The target is a short-chain dehydrogenase from Gammaproteobacteria, or possibly one domain of it. The site is a largely helical surface, where aliphatic side chains lie among charged and polar ones, and the binder is a 79-residue helical miniprotein.

Target sequence: MTRYIPITGIDCTVASLLIDTEAPLDVLHETAAYRIRAATQLLENVATGEGIHSELARALVVSLRDGCDLLDVVGRRLQAQVLSA

Starting binder sequence: SNAIKKEVLNLAVEFFSALADASPGEVSKVQERFRPRLVELYRRVARTEEERRLLEEALKSEPGVAQIGLYLLEIIGRQ

Here is the predicted structure of the unmutated complex.
């Protein structure tokens, strides 16, 4: 796995944000969970009230996508550990 | 319409909350638990050939379940 991989967020011609795939596994996971929880709290508010606007959906998807990208790195590292055992 | 959007929002909250609460070893289990519900709801909201194709691609990949959740939110945000 390449050490630094781009986060898949907004369309960009040049990646400006990278995931350090060699970061401690717990740091990657806690960062993922934090981003997902923050967006999910806002989703709960929207789900009980008004519908979702495209601007709000975009903002929530950015945070959720970042978190999911981090979880994917965590999953790949765990699978690599199993295969090398 | 408005009912389906609420269903998407409620499912997304449930799924992403479970992902955030899962330990690293449990993430795949959470994704597989939610897979059938996410797929069913996606098929009800998808309108374009591209949206349907994205589902089929997501079903082929190991991390594709979370991607279905993200696509659901994008679709209802556009509507």
């Amino acid at each position: 796995m390449t050490r630094y991989i781009p986060i898949t967020g907004i369309d960009c011609t040049v990646a400006s944000l990278l995931i350090d795939t060699e970061a401690p596994l717990d740091v990657l996971h806690e960062t993922a969970a934090y981003r997902i929880r923050a967006a999910t709290q806002l989703l709960e508010n929207v789900a009980t009230g008004e519908g979702i606007h495209s601007e709000l959906a975009r903002a929530l998807v950015v945070s959720l996508r970042d978190g999911c990208d981090l979880l994917d790195v965590v999953g790949r590292r765990l699978q690599a550990q199993v295969l090398s055992a | 319409s408005n009912a389906i959007k609420k269903e998407v929002l409620n499912l997304a909250v449930e799924f992403f909350s479970a992902l955030a609460d899962a330990s690293p070893g449990e993430v795949s289990k959470v994704q597989e638990r939610f897979r059938p519900r996410l797929v069913e709801l996606y098929r009800r909201v998808a309108r374009t050939e591209e949206e349907r194709r994205l589902l089929e691609e997501a079903l082929k990949s190991e991390p594709g379940v979370a991607q279905i959740g993200l696509y659901l939110l994008e679709i209802i945000g556009r509507q």

All structures here are computed, and every binding outcome is a prediction drawn from a modeled interface, with nothing measured.

At the outset, the binder's helix 1 runs along the target's I36, R37, L43, E44 and A47. Its helix 4 covers the target's V61, L64, R65 and C68, while a loop and the beginning of helix 2 reach the target's H29. Each trial is built on the working design, the best so far, and compared with it. Substitutions always refer to the binder.

Trial 1 makes F16M and L73R, and the model expects binding to fall sharply. In the working design, F16 on helix 1 rests against the target's I36 and L64, and L73 on helix 4 against its L43 and V61. The variant has no reliable docked arrangement. Losing a rigid ring or pushing a charge into a nonpolar patch could each account for that.

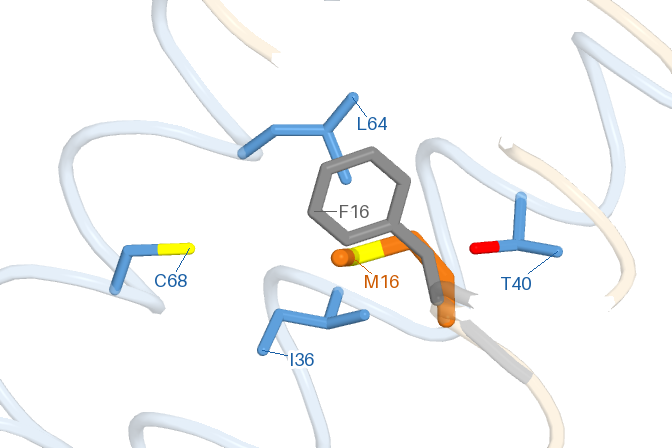
F16M, overlaid on the earlier pose near target I36, T40, L64 and C68, with the old side chain gray, the new one orange and target residues blue. The close-ups each come from a single predicted structure, whose polar contacts are dashed; the text goes by what most predictions agree on, which may be fewer bonds.

In trial 2, when you put G77L into helix 4, predicted affinity falls. The glycine only skims the target around I52 and S54. Leucine does pack against the target's I52 and A57, but the binder shifts and its own I76 comes off I52. I suspect leucine needs more room than this corner offers.

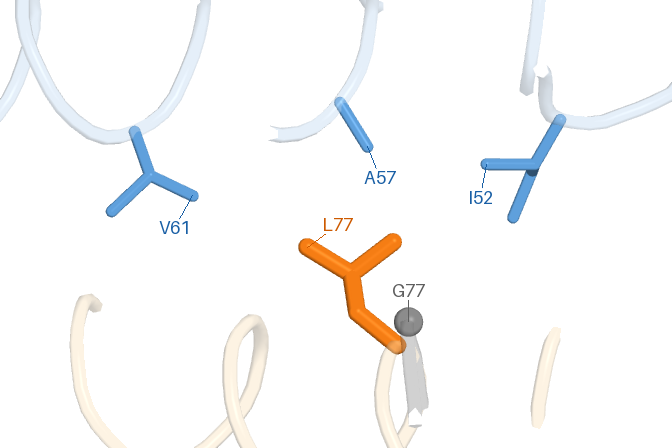
G77L beside target I52, A57 and V61.

Trial 3 combines L9F, A12K and V13W on helix 1, and the computed effect is severely detrimental. L9 normally lies against the target's A47 and I52, V13 against L43 and E44, and A12 just brushes L43. With all three enlarged, the model cannot place the binder convincingly. Crowding is plausible, though no single substitution can be blamed.

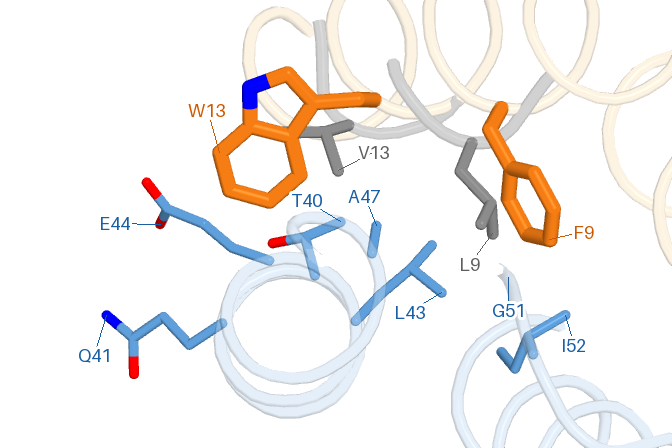
L9F and V13W near target L43, E44, A47 and I52.

In trial 4, S23Q seems about inconsequential for predicted binding. Serine and glutamine alike merely graze the target's H29 from this loop position, so the longer side chain apparently finds nothing useful. The working design keeps its serine.

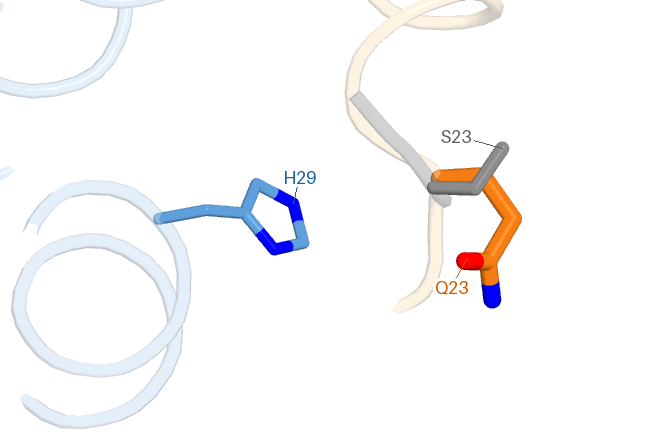
S23Q next to target H29.

Trial 5 grafts on E40S, Q67L and L70I, which loosens the modeled grip. Position 40 on helix 2 and position 67 on helix 4 have no lasting target contact before or after. At position 70, isoleucine keeps leucine's packing against the target's L64 and R65 and adds V61, so the contacts do not explain the decline.

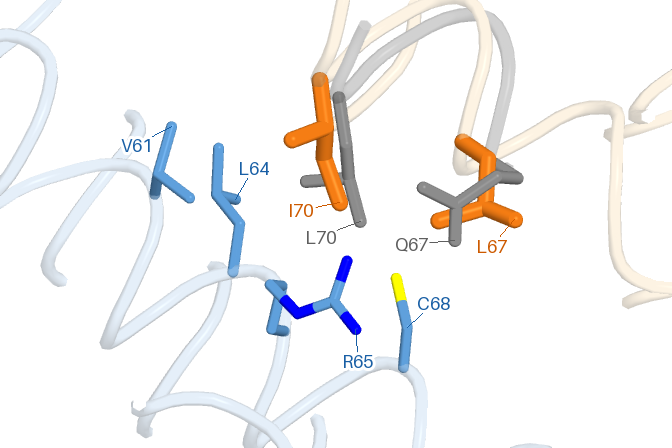
L70I and Q67L near target V61, L64, R65 and C68.

Trial 6 tests F16V alone, and the variant is predicted to bind far less strongly. No dependable pose emerges. Valine is hydrophobic but short, and presumably cannot span the gap between the target's I36 and L64 as the phenyl ring does.

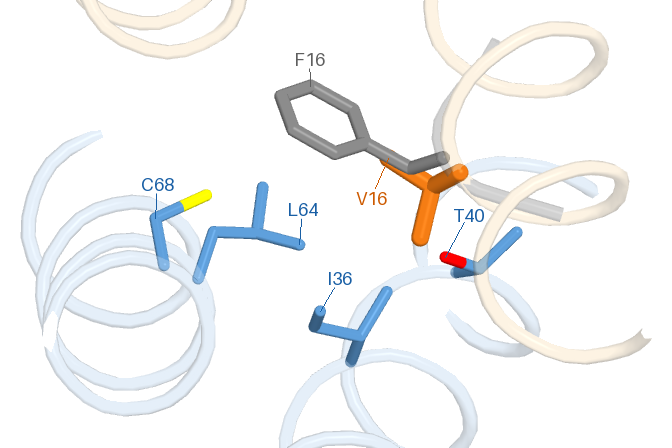
F16V, overlaid on the earlier pose, with target I36, T40, L64 and C68.

For S17E and L73F in trial 7, the model expects binding to drop steeply. S17 on helix 1 lightly touches the target's T40, and L73 sits against L43 and V61. The variant fails to settle on the target. Phenylalanine may be too broad for the leucine's place, but the new charge near T40 could equally be responsible.

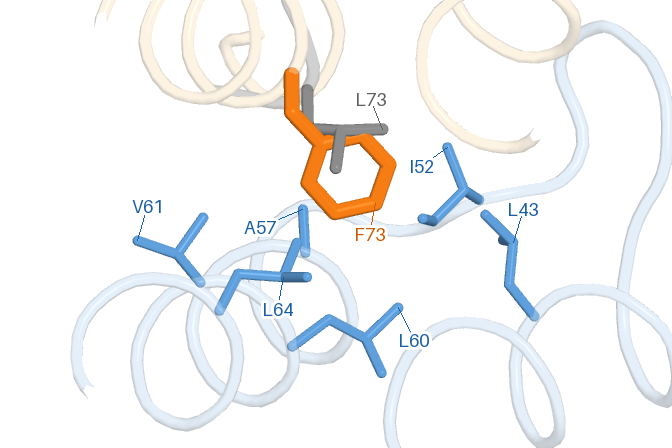
L73F among target L43, I52, A57, V61 and L64.

In trial 8, when you put in L70I by itself, computed affinity falls. Isoleucine reaches the target's V61 and C68 as well as L64 and R65, so touching more residues is no guarantee of a better fit. Its branch near the backbone is less comfortable in a helix, which may be a cost in this setting.

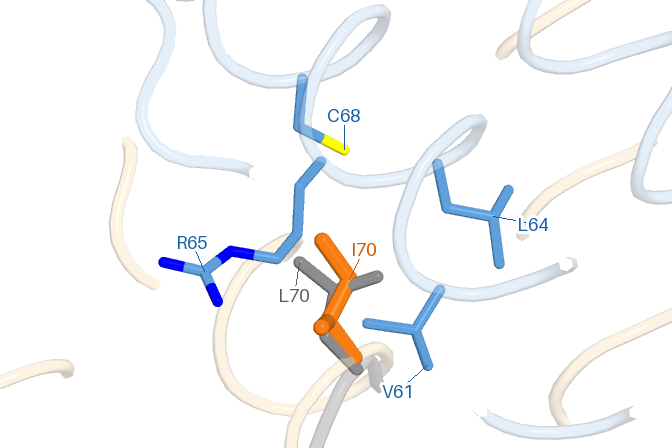
L70I against target V61, L64, R65 and C68.

Trial 9 brings together K6Y, A20S and L73Y, with a strongly detrimental predicted effect. On helix 1, K6 hydrogen bonds to the backbone of the target's A47, and A20 nestles against I36 and R37. The variant alters both, along with the leucine facing L43 and V61, and has no credible pose. Every replacement of L73 so far has fared badly, though always with other substitutions.

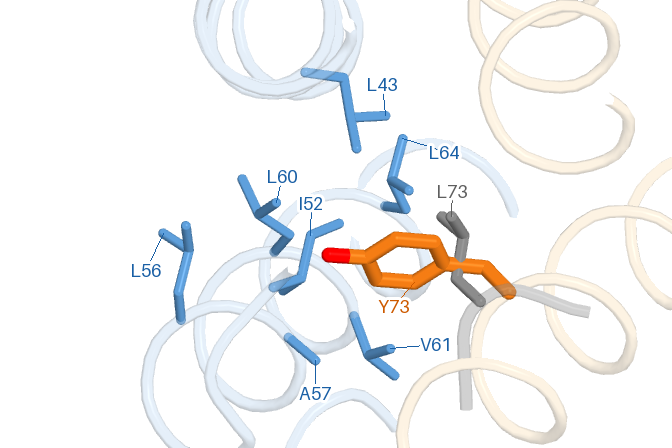
L73Y among target L43, I52, A57, V61 and L64.

In trial 10, D21N seems highly favorable to predicted binding, and it enters the working design. The aspartate, at the end of helix 1, forms a salt bridge with the target's R37, whereas asparagine makes only glancing contact here. The contacts alone do not explain the gain. One possibility is that a neutral amide is cheaper to strip of water, or better tolerated by a target with a net negative charge.

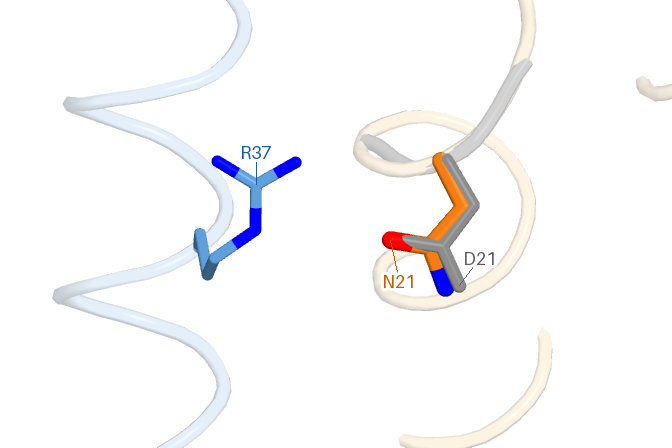
D21N beside target R37.

Trial 11 grafts F16V onto this new working design and greatly loosens its modeled grip. F16 now lies against the target's T40 as well as I36 and L64, and valine again leaves the binder without a clear placement. The gain at position 21 apparently cannot make up for the ring.

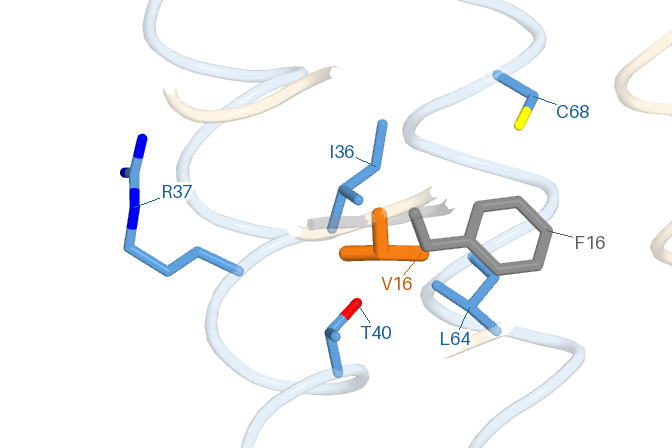
F16V, overlaid on the earlier pose, with target I36, R37, T40, L64 and C68.

Trial 12 introduces N10F, Q67F and L70I, and this variant is predicted to bind more strongly. All three are carried forward. Two marginal polar contacts become real packing, with F10 of helix 1 on the target's A47 and F67 of helix 4 on R65, whose long side chain offers a ring a good surface. I70 adds the target's C68, and K6 regains its hydrogen bond to A47. Meanwhile the binder's L9 leaves target L43, and its E74 loses a salt bridge to R65. Since L70I alone was unfavorable earlier, I suspect the rings drive the gain, but neither is tested separately.

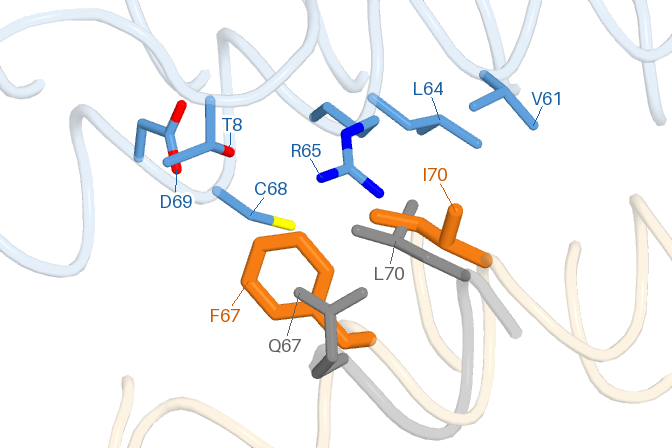
L70I and Q67F near target V61, L64, R65, C68 and D69.

For G25E in trial 13, the model expects binding to hold roughly steady. This helix 2 position hardly meets the target's L78 with either residue, and the carboxylate probably stays in solvent. The glycine is retained.

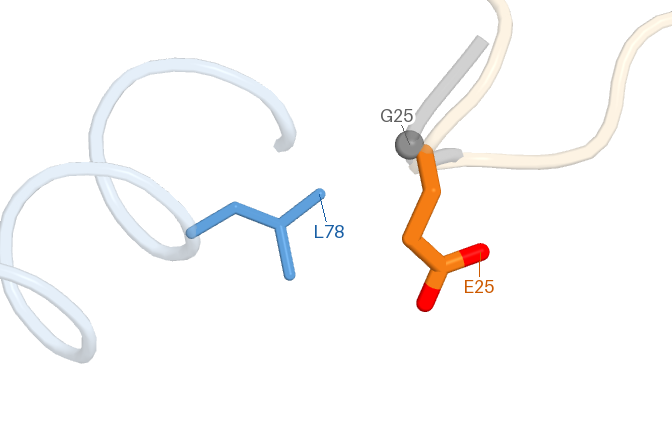
G25E near target L78.

In trial 14, when you put in F16L, P63S and F67S, predicted affinity falls a long way. L16 still contacts the target's I36 and L64, plus T40, and S63 on helix 4 adds a hydrogen bond to D72, which the proline only leaned on. However, S67 loses R65, and the binder's K6 releases A47. The new hydrogen bond likely cannot repay the removal of two aromatic rings, although the individual costs are unknown.

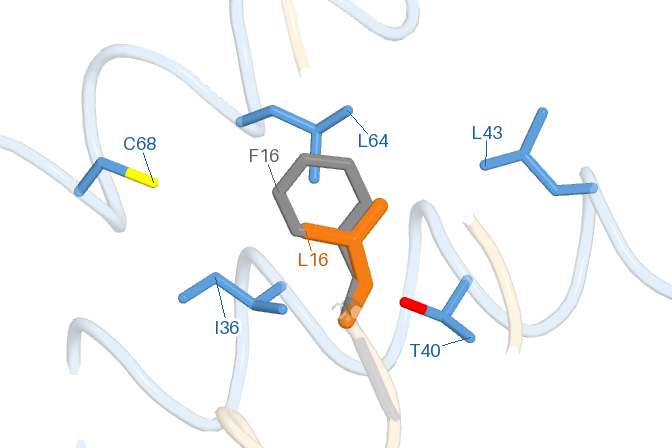
F16L among target I36, T40, L43, L64 and C68.

Trial 15 makes F10N, N21D and F67L, and the computed effect is heavily detrimental. N10 scarcely reaches the target's A47, L67 has no stable contact, and the backbone hydrogen bond between binder G77 and target S54 disappears. N21, which hydrogen bonds to the target's R37 in the working design, gives way to the original salt bridge. The result fits the earlier gains without apportioning them.

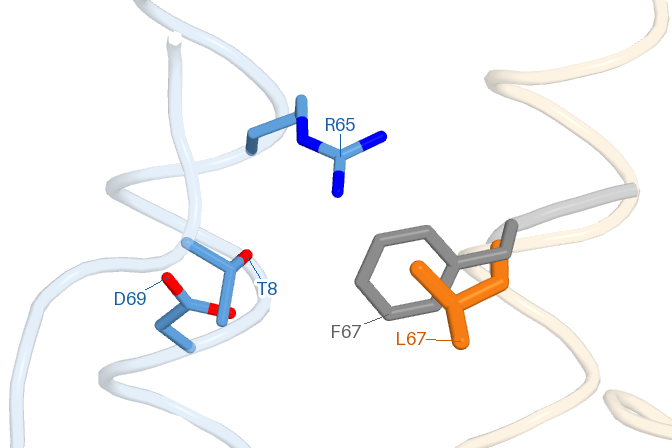
F67L near target T8, R65 and D69.

In trial 16, Q31Y with G77A seems favorable to predicted binding, and both join the working design. On helix 2, tyrosine just reaches the target's L71, where glutamine had no steady partner. A77 packs against the target's S54 in place of glycine's backbone hydrogen bond. Alanine favors a helix and may fit where leucine was too large, though the tyrosine could share the credit.

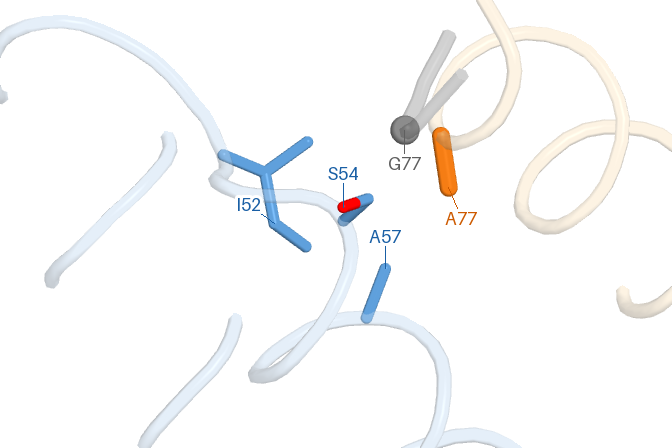
G77A beside target I52, S54 and A57.

Trial 17 grafts on V13R, G25F and F67H, loosening the predicted grip. R13 keeps valine's packing on the target's L43 and E44 and adds a salt bridge to E44, while F25 settles on L78. Against that, H67 gives up the target's R65 and C68, the binder's F10 leaves A47, and its K6 loses hydrogen bonds to the A47 and G49 backbone. Those losses appear to outweigh the additions.

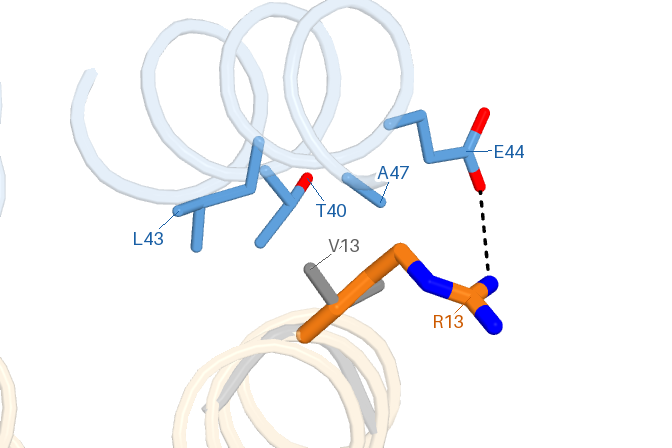
V13R near target T40, L43, E44 and A47.

Trial 18 makes A20E, A22R and S23I, and the variant is expected to bind much less strongly. E20 still packs on the target's I36 and R37 and forms a salt bridge with R37, but alanine's backbone hydrogen bond to it is gone. The binder's N21 also loses R37, and its F16 loses T40. In the loop, R22 preserves the backbone bond to the target's H29, while I23 drifts away from it. Glutamate may be disrupting a close fit, though the loop changes could contribute.

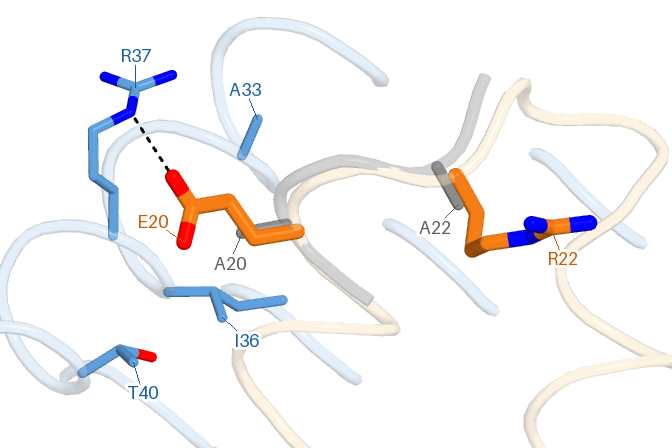
A20E and A22R near target A33, I36, R37 and T40.

For F16V and A20Q in trial 19, the model expects binding to fall drastically. Both positions normally press on the target's I36, and the variant yields no trustworthy pose. F16V has done this unaided, so we learn little about the glutamine.

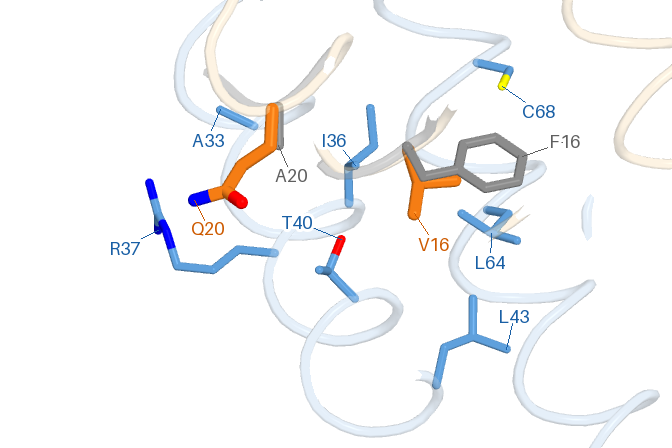
F16V and A20Q near target I36, R37, T40 and L64.

The best design overall comes from trial 16 and carries N10F, D21N, Q31Y, Q67F, L70I and G77A. Its interface is confidently modeled, and it is predicted to bind far better than the starting binder.

Final binder sequence: SNAIKKEVLFLAVEFFSALANASPGEVSKVYERFRPRLVELYRRVARTEEERRLLEEALKSEPGVAFIGIYLLEIIARQ

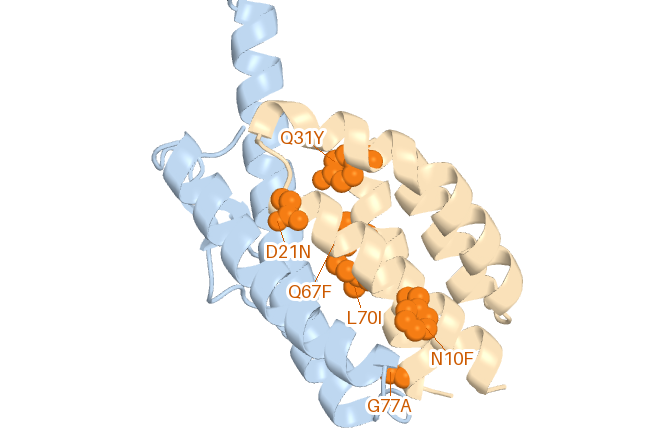
The final complex, with the target pale blue, the binder pale orange and side chains that differ from the start as orange spheres.

The predictions favor a closely fitted nonpolar core built on binder helices 1 and 4. The clearest preference is for phenylalanine at binder position 16, across the target's I36, T40 and L64. Around it, the favored design keeps modest aliphatic residues, with L9 against the target's A47 and I52, V13 against L43 and E44, A20 against I36 and R37, and L73 against L43. Enlarging these accompanies losses, although only in combined substitutions. Position 70 covers the target's V61 through C68, with no evidence that isoleucine itself improves on leucine.

At the rim, the predictions favor neutral asparagine over aspartate at position 21, facing the target's R37. With less certainty, they favor phenylalanines at 10 and 67, over the target's A47 and R65, and alanine at 77 together with tyrosine at 31. The binder's K6 hydrogen bonds to the target backbone are worth preserving, while positions 23 and 25 matter little in the single substitutions tried. The model argues against shrinking F16, placing leucine at 77, or giving up established packing for an extra salt bridge.